Engineer: The target is a peptidase C39-like domain-containing protein, with this sequence: MKIKRSPSGRNFISEARASEEYFVRPETLPEILSNQEIKTTEIRFYGKHLWYHAEFEGQLVGWVKKAAIKTNYRRLDVPLMAGDNDVAGALSMLLAYFDKPFDYDELVTQFKDLDTTAAQAKIGDTIRYSGAVSRDISGATLKTLKRQIDRGRPVIVMIADSSQSLYASPRFVVVTGYSRRNIFYNDAVLNRKLKTTNQTLKKGWQGSQFYAISC

The starting binder is this nanobody: EVQLVESGGGLVQPGGSLRLSCAASGFTFSDFSMSWVRQAPGKGLEWVATIKHDDGAIDYVDSVKGRFTISRDNAKKSLYLQMNSLRAEDTAVYYCAAYNRNRSSDNGYKYYRGQGTLVTVSS

The predicted pose of the binder on its target:
């Protein structure tokens, strides 16, 4: 992501107790120039604003408001978690991102022998039983999908992307980010972080009637 | 060998109290977030409460807020659940779970769960 302008006191909070309301405004970090690319490691809602925990040149800069950031690129730090079962893998990556407990082998057992329709129906229950909120946004547009990413929410989708030579049937993956032309996603079965074009994703995603769920 | 051993389950009347304990061994207890999960008869696993290893943050499922208290003692490698004002719907096998994510590795997630202790809330 890029900073649109130098952070002001209203747009910038120094490191504090990140899980709490004790964010401290930095008086000593005015030096971040506009158009500098930053790495964001965490996203938090605080004081009616979305805040990004930012690093620049490997050093913690602090918290930056969404309004101070150019929004044509987002990438969430979703752990890649390998597994031969796509549903269990996608759930594992989503739940790990939200720091919720899960057991991959139990997920495999729960989803074993389910068809894709039954699996879609069960994912929401599984999310709730792991202590997360279930947010079913099926039928969404690419714009809605990207808005979840902006809010710090990776999204499980089901794609049957025939342009991917390994996909012979629908597959659950986790959308982790976007750029102007691309969607980033994690595939547990391939054990890879991937990207594809907006249009290629949309074509594959349409095959599931735009199935989409997050926390 | 990792072990999580729950105890303190039993039969109790509605409105009663129980305290569950979980003794842990075989891993660095202070590096793991700890949870209680439960399974009611004929139902799936339900998350009950978590206490985080890093900042000590605590969260509960809505149905137990104000009635249950999770705590841990890192020196004793123990996790606790104080259950007050028990209801029939709290009847379940209660499991102690431990999990840790190694943020320096994409596949650095560990999860352990004990064998459970039965809590029955019945008139």

How does it sit?

Analyst: Every structure and effect on binding here is computed, not measured. Numbering runs sequentially along each chain, without an antibody scheme.

CDR3 supplies most of the interface. Binder Y99, Y109 and Y111 line the target loop from D99 to D103, while R101, D106 and N107 meet the target loop from P79 to A82. Salt bridges join binder K52, D106 and R113 to target D99, K193 and E106, respectively. In the framework, E46 rests against target Y129, and W47 makes a backbone hydrogen bond with it.

Engineer: How would binding shift if the binder took on Y99->L + R101->Y in CDR3?

Analyst: It would likely weaken sharply. Binder Y99 lies along target D99, K100 and P101 and hydrogen-bonds to the D99 backbone, while binder R101 leans on target P79. Leucine's side chain cannot make that bond, but the variant has no reliable placement, and neither swap can be blamed alone.

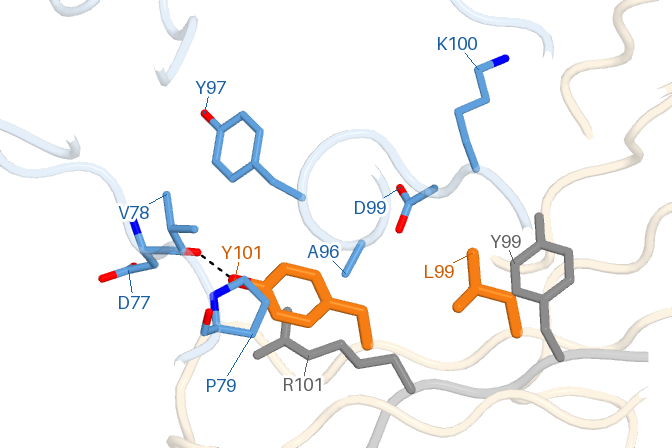
Y99->L + R101->Y near target P79, D99 and K100, with old side chains gray, new ones orange and target residues blue. Only one of the repeated predictions is pictured each time, with dashes for its possible hydrogen bonds; the discussion ignores those that don't recur across predictions.

Engineer: Which way does binding move with Y109->F + Y111->W, also in CDR3?

Analyst: Steeply downward, in the prediction. Binder Y109 touches target M81 and F102 and hydrogen-bonds to the F102 backbone; binder Y111 covers target P101 through D103. Both stay aromatic, yet no convincing complex emerges. The missing hydroxyl or the bulkier tryptophan could be responsible.

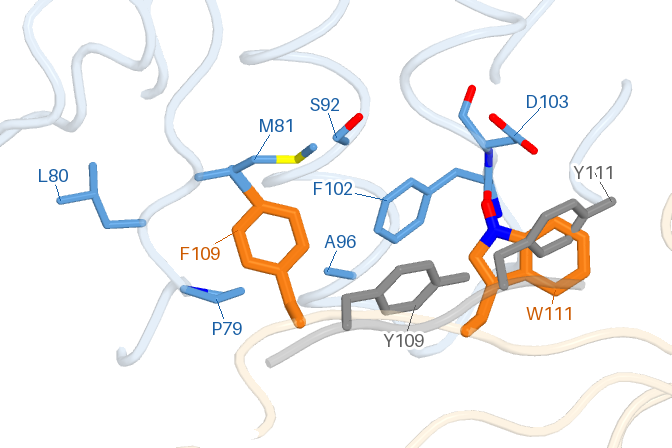
Y109->F + Y111->W beside target M81, F102 and D103.

Engineer: Does Y109->I alone make a stronger binder?

Analyst: No, it is predicted to be much weaker, with no dependable pose. Isoleucine remains hydrophobic but lacks the ring and hydroxyl, suggesting that hydrophobicity alone is insufficient beside target M81 and F102.

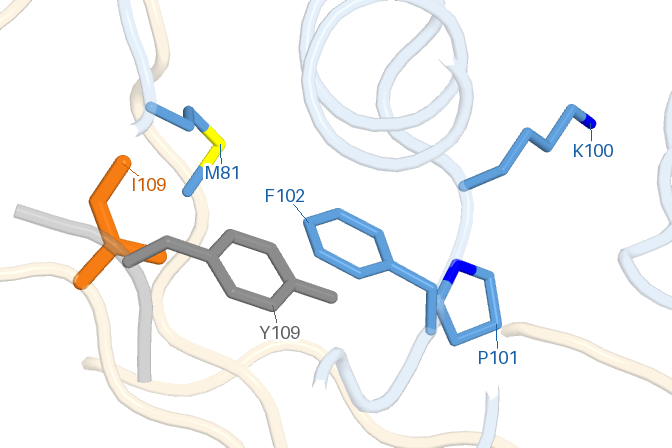
Y109->I laid onto the earlier design's pose, near target M81 and F102.

Engineer: What would Y99->H + Y109->E do to binding?

Analyst: It would probably weaken greatly. Both tyrosines hydrogen-bond to the target loop's backbone, and their replacements cannot be placed with confidence. Glutamate would bring a charge beside the nonpolar target M81 and F102, a plausible cost, though this trial cannot separate the swaps.

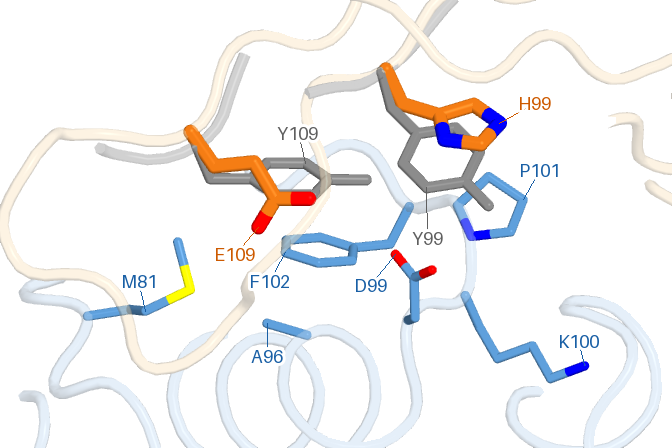
Y99->H + Y109->E laid onto the earlier design's pose, near target M81, D99 and F102.

Engineer: In which direction does R101->I take binding?

Analyst: Upward: predicted binding improves, and this becomes the running best. Where arginine leans on target P79, isoleucine settles against target A96 and D99. Elsewhere in CDR3, R103 gains a hydrogen bond to the backbone of target Y97, and binder N107 pairs backbones with target L80, although binder E46 leaves target Y129. A compact nonpolar side chain may let CDR3 seat better against the target helix carrying A96.

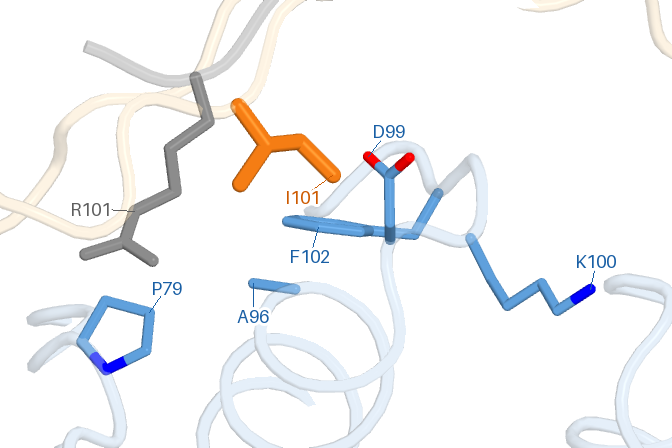
R101->I among target P79, A96 and D99.

Engineer: With I101 carried forward, is the K52->V variant stronger?

Analyst: No, it is expected to bind far more weakly. K52, in CDR2, lies against target D99 and forms a salt bridge with it. Valine is short and uncharged, which may explain why no clear binding arrangement appears.

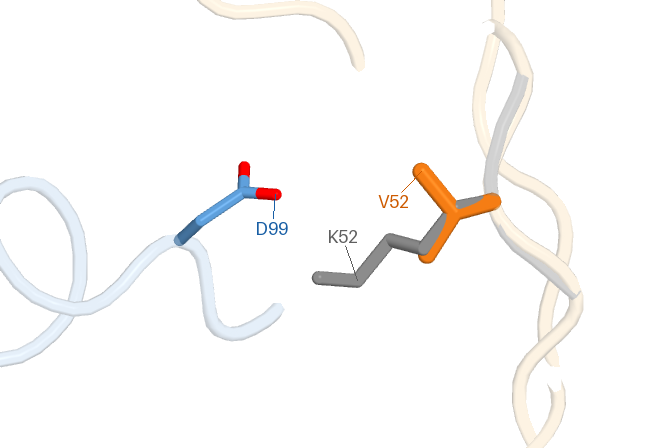
K52->V laid onto the earlier design's pose, beside target D99.

Engineer: How would binding respond to Y99->H + S105->N?

Analyst: It would probably strengthen greatly, so both swaps join I101 in the running best. Histidine keeps the tyrosine's packing and backbone bond and adds a hydrogen bond to target D99 itself. Binder N105, also in CDR3, only grazes target P79, where serine has no lasting contact.

Binder S33, in CDR1, now hydrogen-bonds to target D99 too, binder D106 bonds to the target L80 backbone, and binder Y109 reaches target A96. The binder loses its K52 salt bridge and the bond from N107 to target A82. The smaller, polar ring may suit the aspartate better, but the swaps arrive together, so that is an inference.

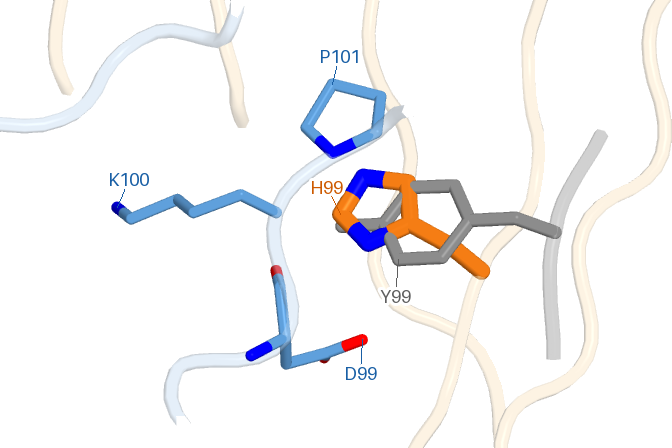
Y99->H beside target D99, K100 and P101.

Engineer: Which way does D54->N + H99->Y move binding?

Analyst: Far downward, as modelled. Binder position 54, in CDR2, has no persistent target contact either way. Tyrosine gives up histidine's extra hydrogen bond to target D99, and the recent gains at binder S33, D106 and Y109 disappear. The returning K52 salt bridge apparently cannot compensate. The contacts point to binder position 99, without excluding an effect from 54.

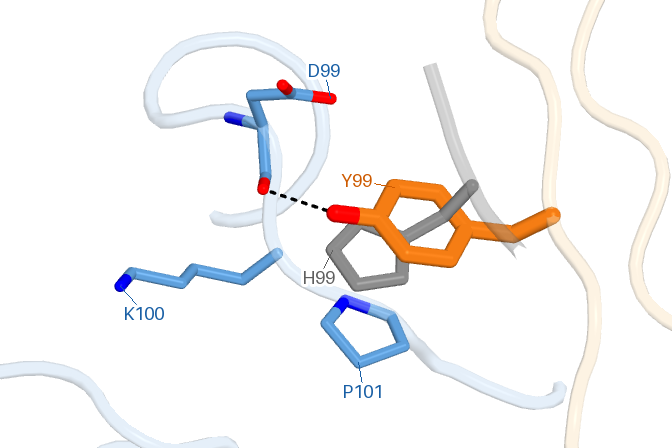
H99->Y beside target D99, K100 and P101.

Engineer: Is H99->L by itself a stronger binder?

Analyst: No, predicted binding is much weaker, and the pose is uncertain. Leucine offers neither a flat ring to lay along the target loop nor side-chain hydrogen bonds for target D99. This single swap suggests that nonpolar bulk cannot stand in for histidine.

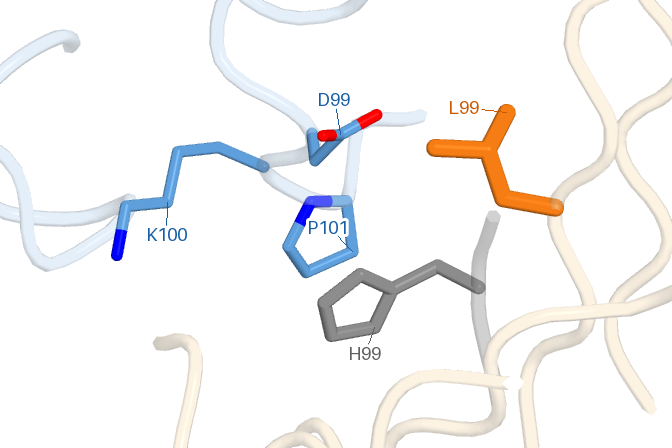
H99->L near target D99, K100 and P101.

Engineer: How would binding change with R103->Y + Y109->T?

Analyst: It would likely fall a long way. Binder R103 rests on target Y97 and bonds to its backbone. Binder Y109 by now contacts target M81, A96 and F102 and bonds to the backbone at target K100 and F102. Threonine is probably too short for that, but with no trustworthy pose, either swap could contribute.

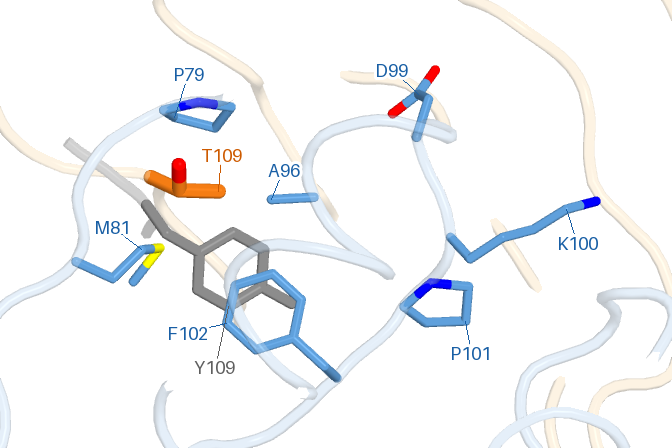
Y109->T among target M81, A96, K100 and F102.

Engineer: What is the direction of any change with N100->H + I101->S in CDR3?

Analyst: There is essentially none in the prediction, so the running best stays. The backbone of binder N100 hydrogen-bonds to target D99, which histidine merely brushes. Serine gives up isoleucine's packing on target P79 and A96, stays against D99 and hydrogen-bonds to the A96 backbone. That new bond may offset the losses.

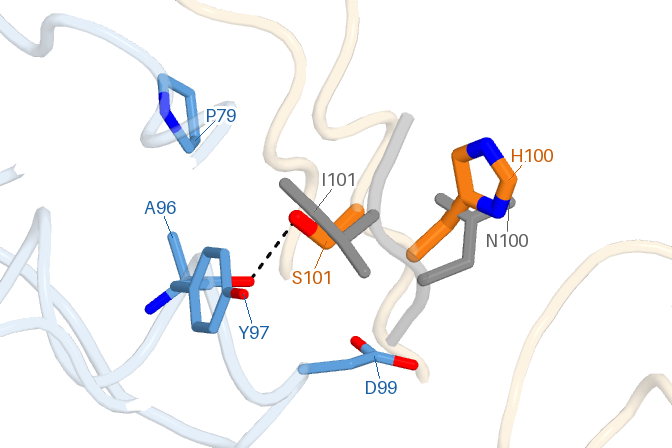
N100->H + I101->S near target P79, A96 and D99.

Engineer: Does H99->Y + N105->G bind more strongly?

Analyst: No, it is computed to be far weaker. Glycine loses only a glancing contact with target P79. With tyrosine back, target D99 again loses the histidine's extra bond and the bond from binder S33, while regaining the salt bridge to binder K52. Binder R103 also leaves target Y97. The repetition supports a role for histidine, though both reversions include a second swap.

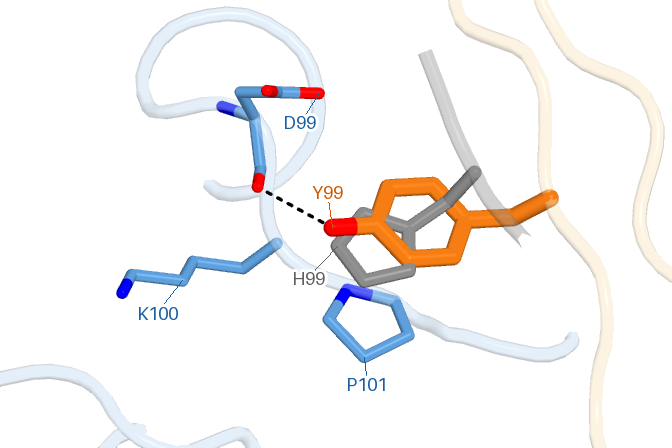
H99->Y with target D99, K100 and P101.

Engineer: How would R103->I + D106->W shift binding?

Analyst: It would probably weaken severely, and no well-defined complex is predicted. Binder R103 holds the target Y97 backbone, while binder D106 bonds to the target L80 backbone and pairs with target K193. The replacements remove both charges and likely disrupt these polar links, but their shares are unknown.

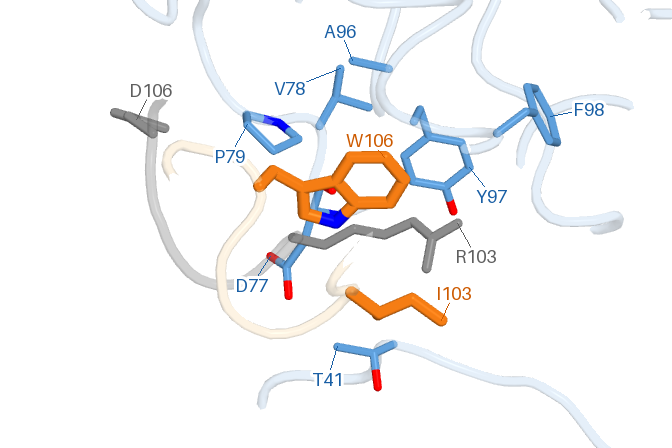
R103->I + D106->W laid onto the earlier design's pose, near target P79, A96 and Y97.

Engineer: Which way does binding go with N105->L + Y109->G?

Analyst: Sharply downward, by the prediction, with no settled pose. Binder N105 hardly meets the target, whereas glycine removes the whole side chain lying against target M81, A96 and F102. Losing tyrosine is the likelier cause, consistent with Y109->I alone.

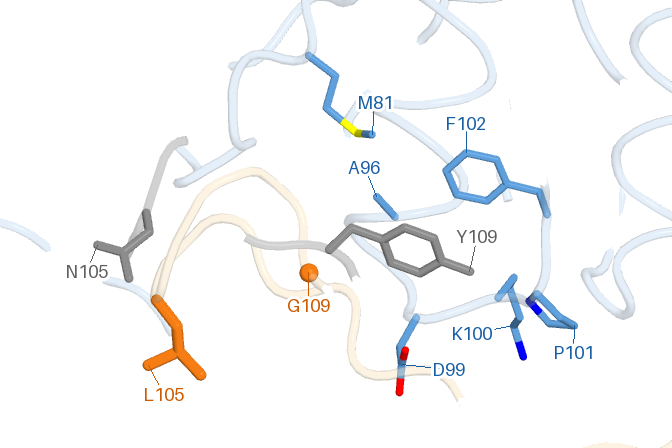
N105->L + Y109->G laid onto the earlier design's pose, near target M81, A96 and F102.

Engineer: Is the D106->S variant a stronger binder?

Analyst: No, it is predicted to be weaker. Serine loses aspartate's salt bridge to target K193 and its bond to the L80 backbone, and only skims target L80, A82 and N191. Binder R103 and N107 gain bonds to the backbone of target D77 and A82, respectively, while binder I101 slips off target D99. The negative charge seems worth more than those gains.

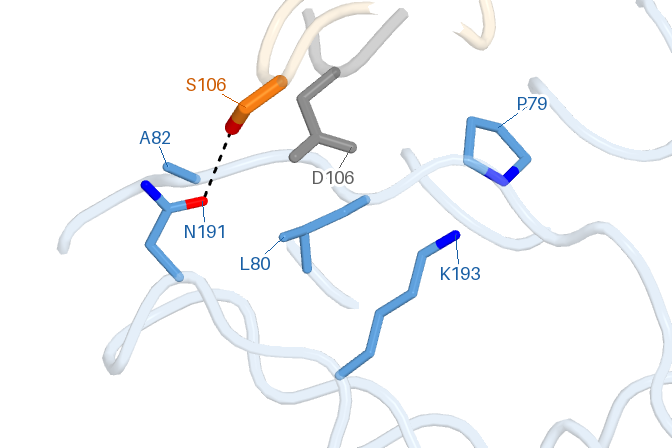
D106->S near target L80, A82, N191 and K193.

Engineer: Which design is best overall?

Analyst: The one carrying Y99->H + R101->I + S105->N. It has a confidently modelled interface and is predicted to bind far better than the start. Its sequence is: EVQLVESGGGLVQPGGSLRLSCAASGFTFSDFSMSWVRQAPGKGLEWVATIKHDDGAIDYVDSVKGRFTISRDNAKKSLYLQMNSLRAEDTAVYYCAAHNINRSNDNGYKYYRGQGTLVTVSS

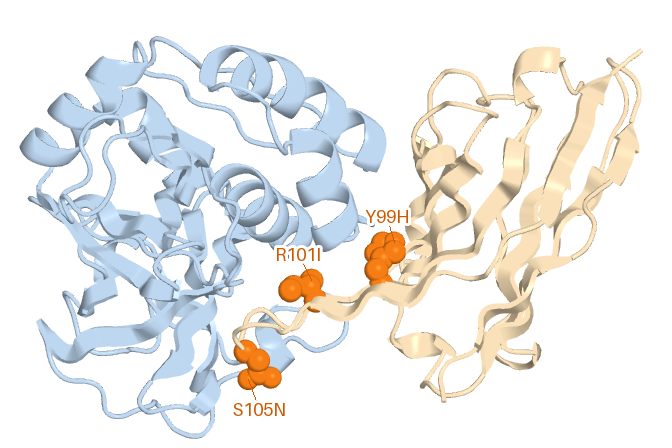
The whole final complex, with the target pale blue, the binder pale orange and the side chains from Y99->H + R101->I + S105->N as orange spheres.

Engineer: What does this target want from a binder?

Analyst: The predictions favor hydrogen-bond partners around target D99, with histidine at binder 99, supported by S33, preferred to tyrosine or leucine. They favor tyrosine at binder 109, whose ring can pack by target M81 and F102 while its hydroxyl reaches the backbone; every variant replacing it fares far worse. At binder 101, isoleucine beats arginine, and serine is tolerated alongside N100->H. Binder 106 is best left as aspartate, facing target K193.

The modelled interface also rests on binder R103 and Y111, changed only in pairs, and on the untested framework residues V37, W47 and R113. Valine at binder 52 is disfavored, at least while binder 99 is tyrosine. Above all, the predictions favor keeping the side chains that bond to this target's loop backbones and charged residues, and avoiding purely nonpolar substitutes for them.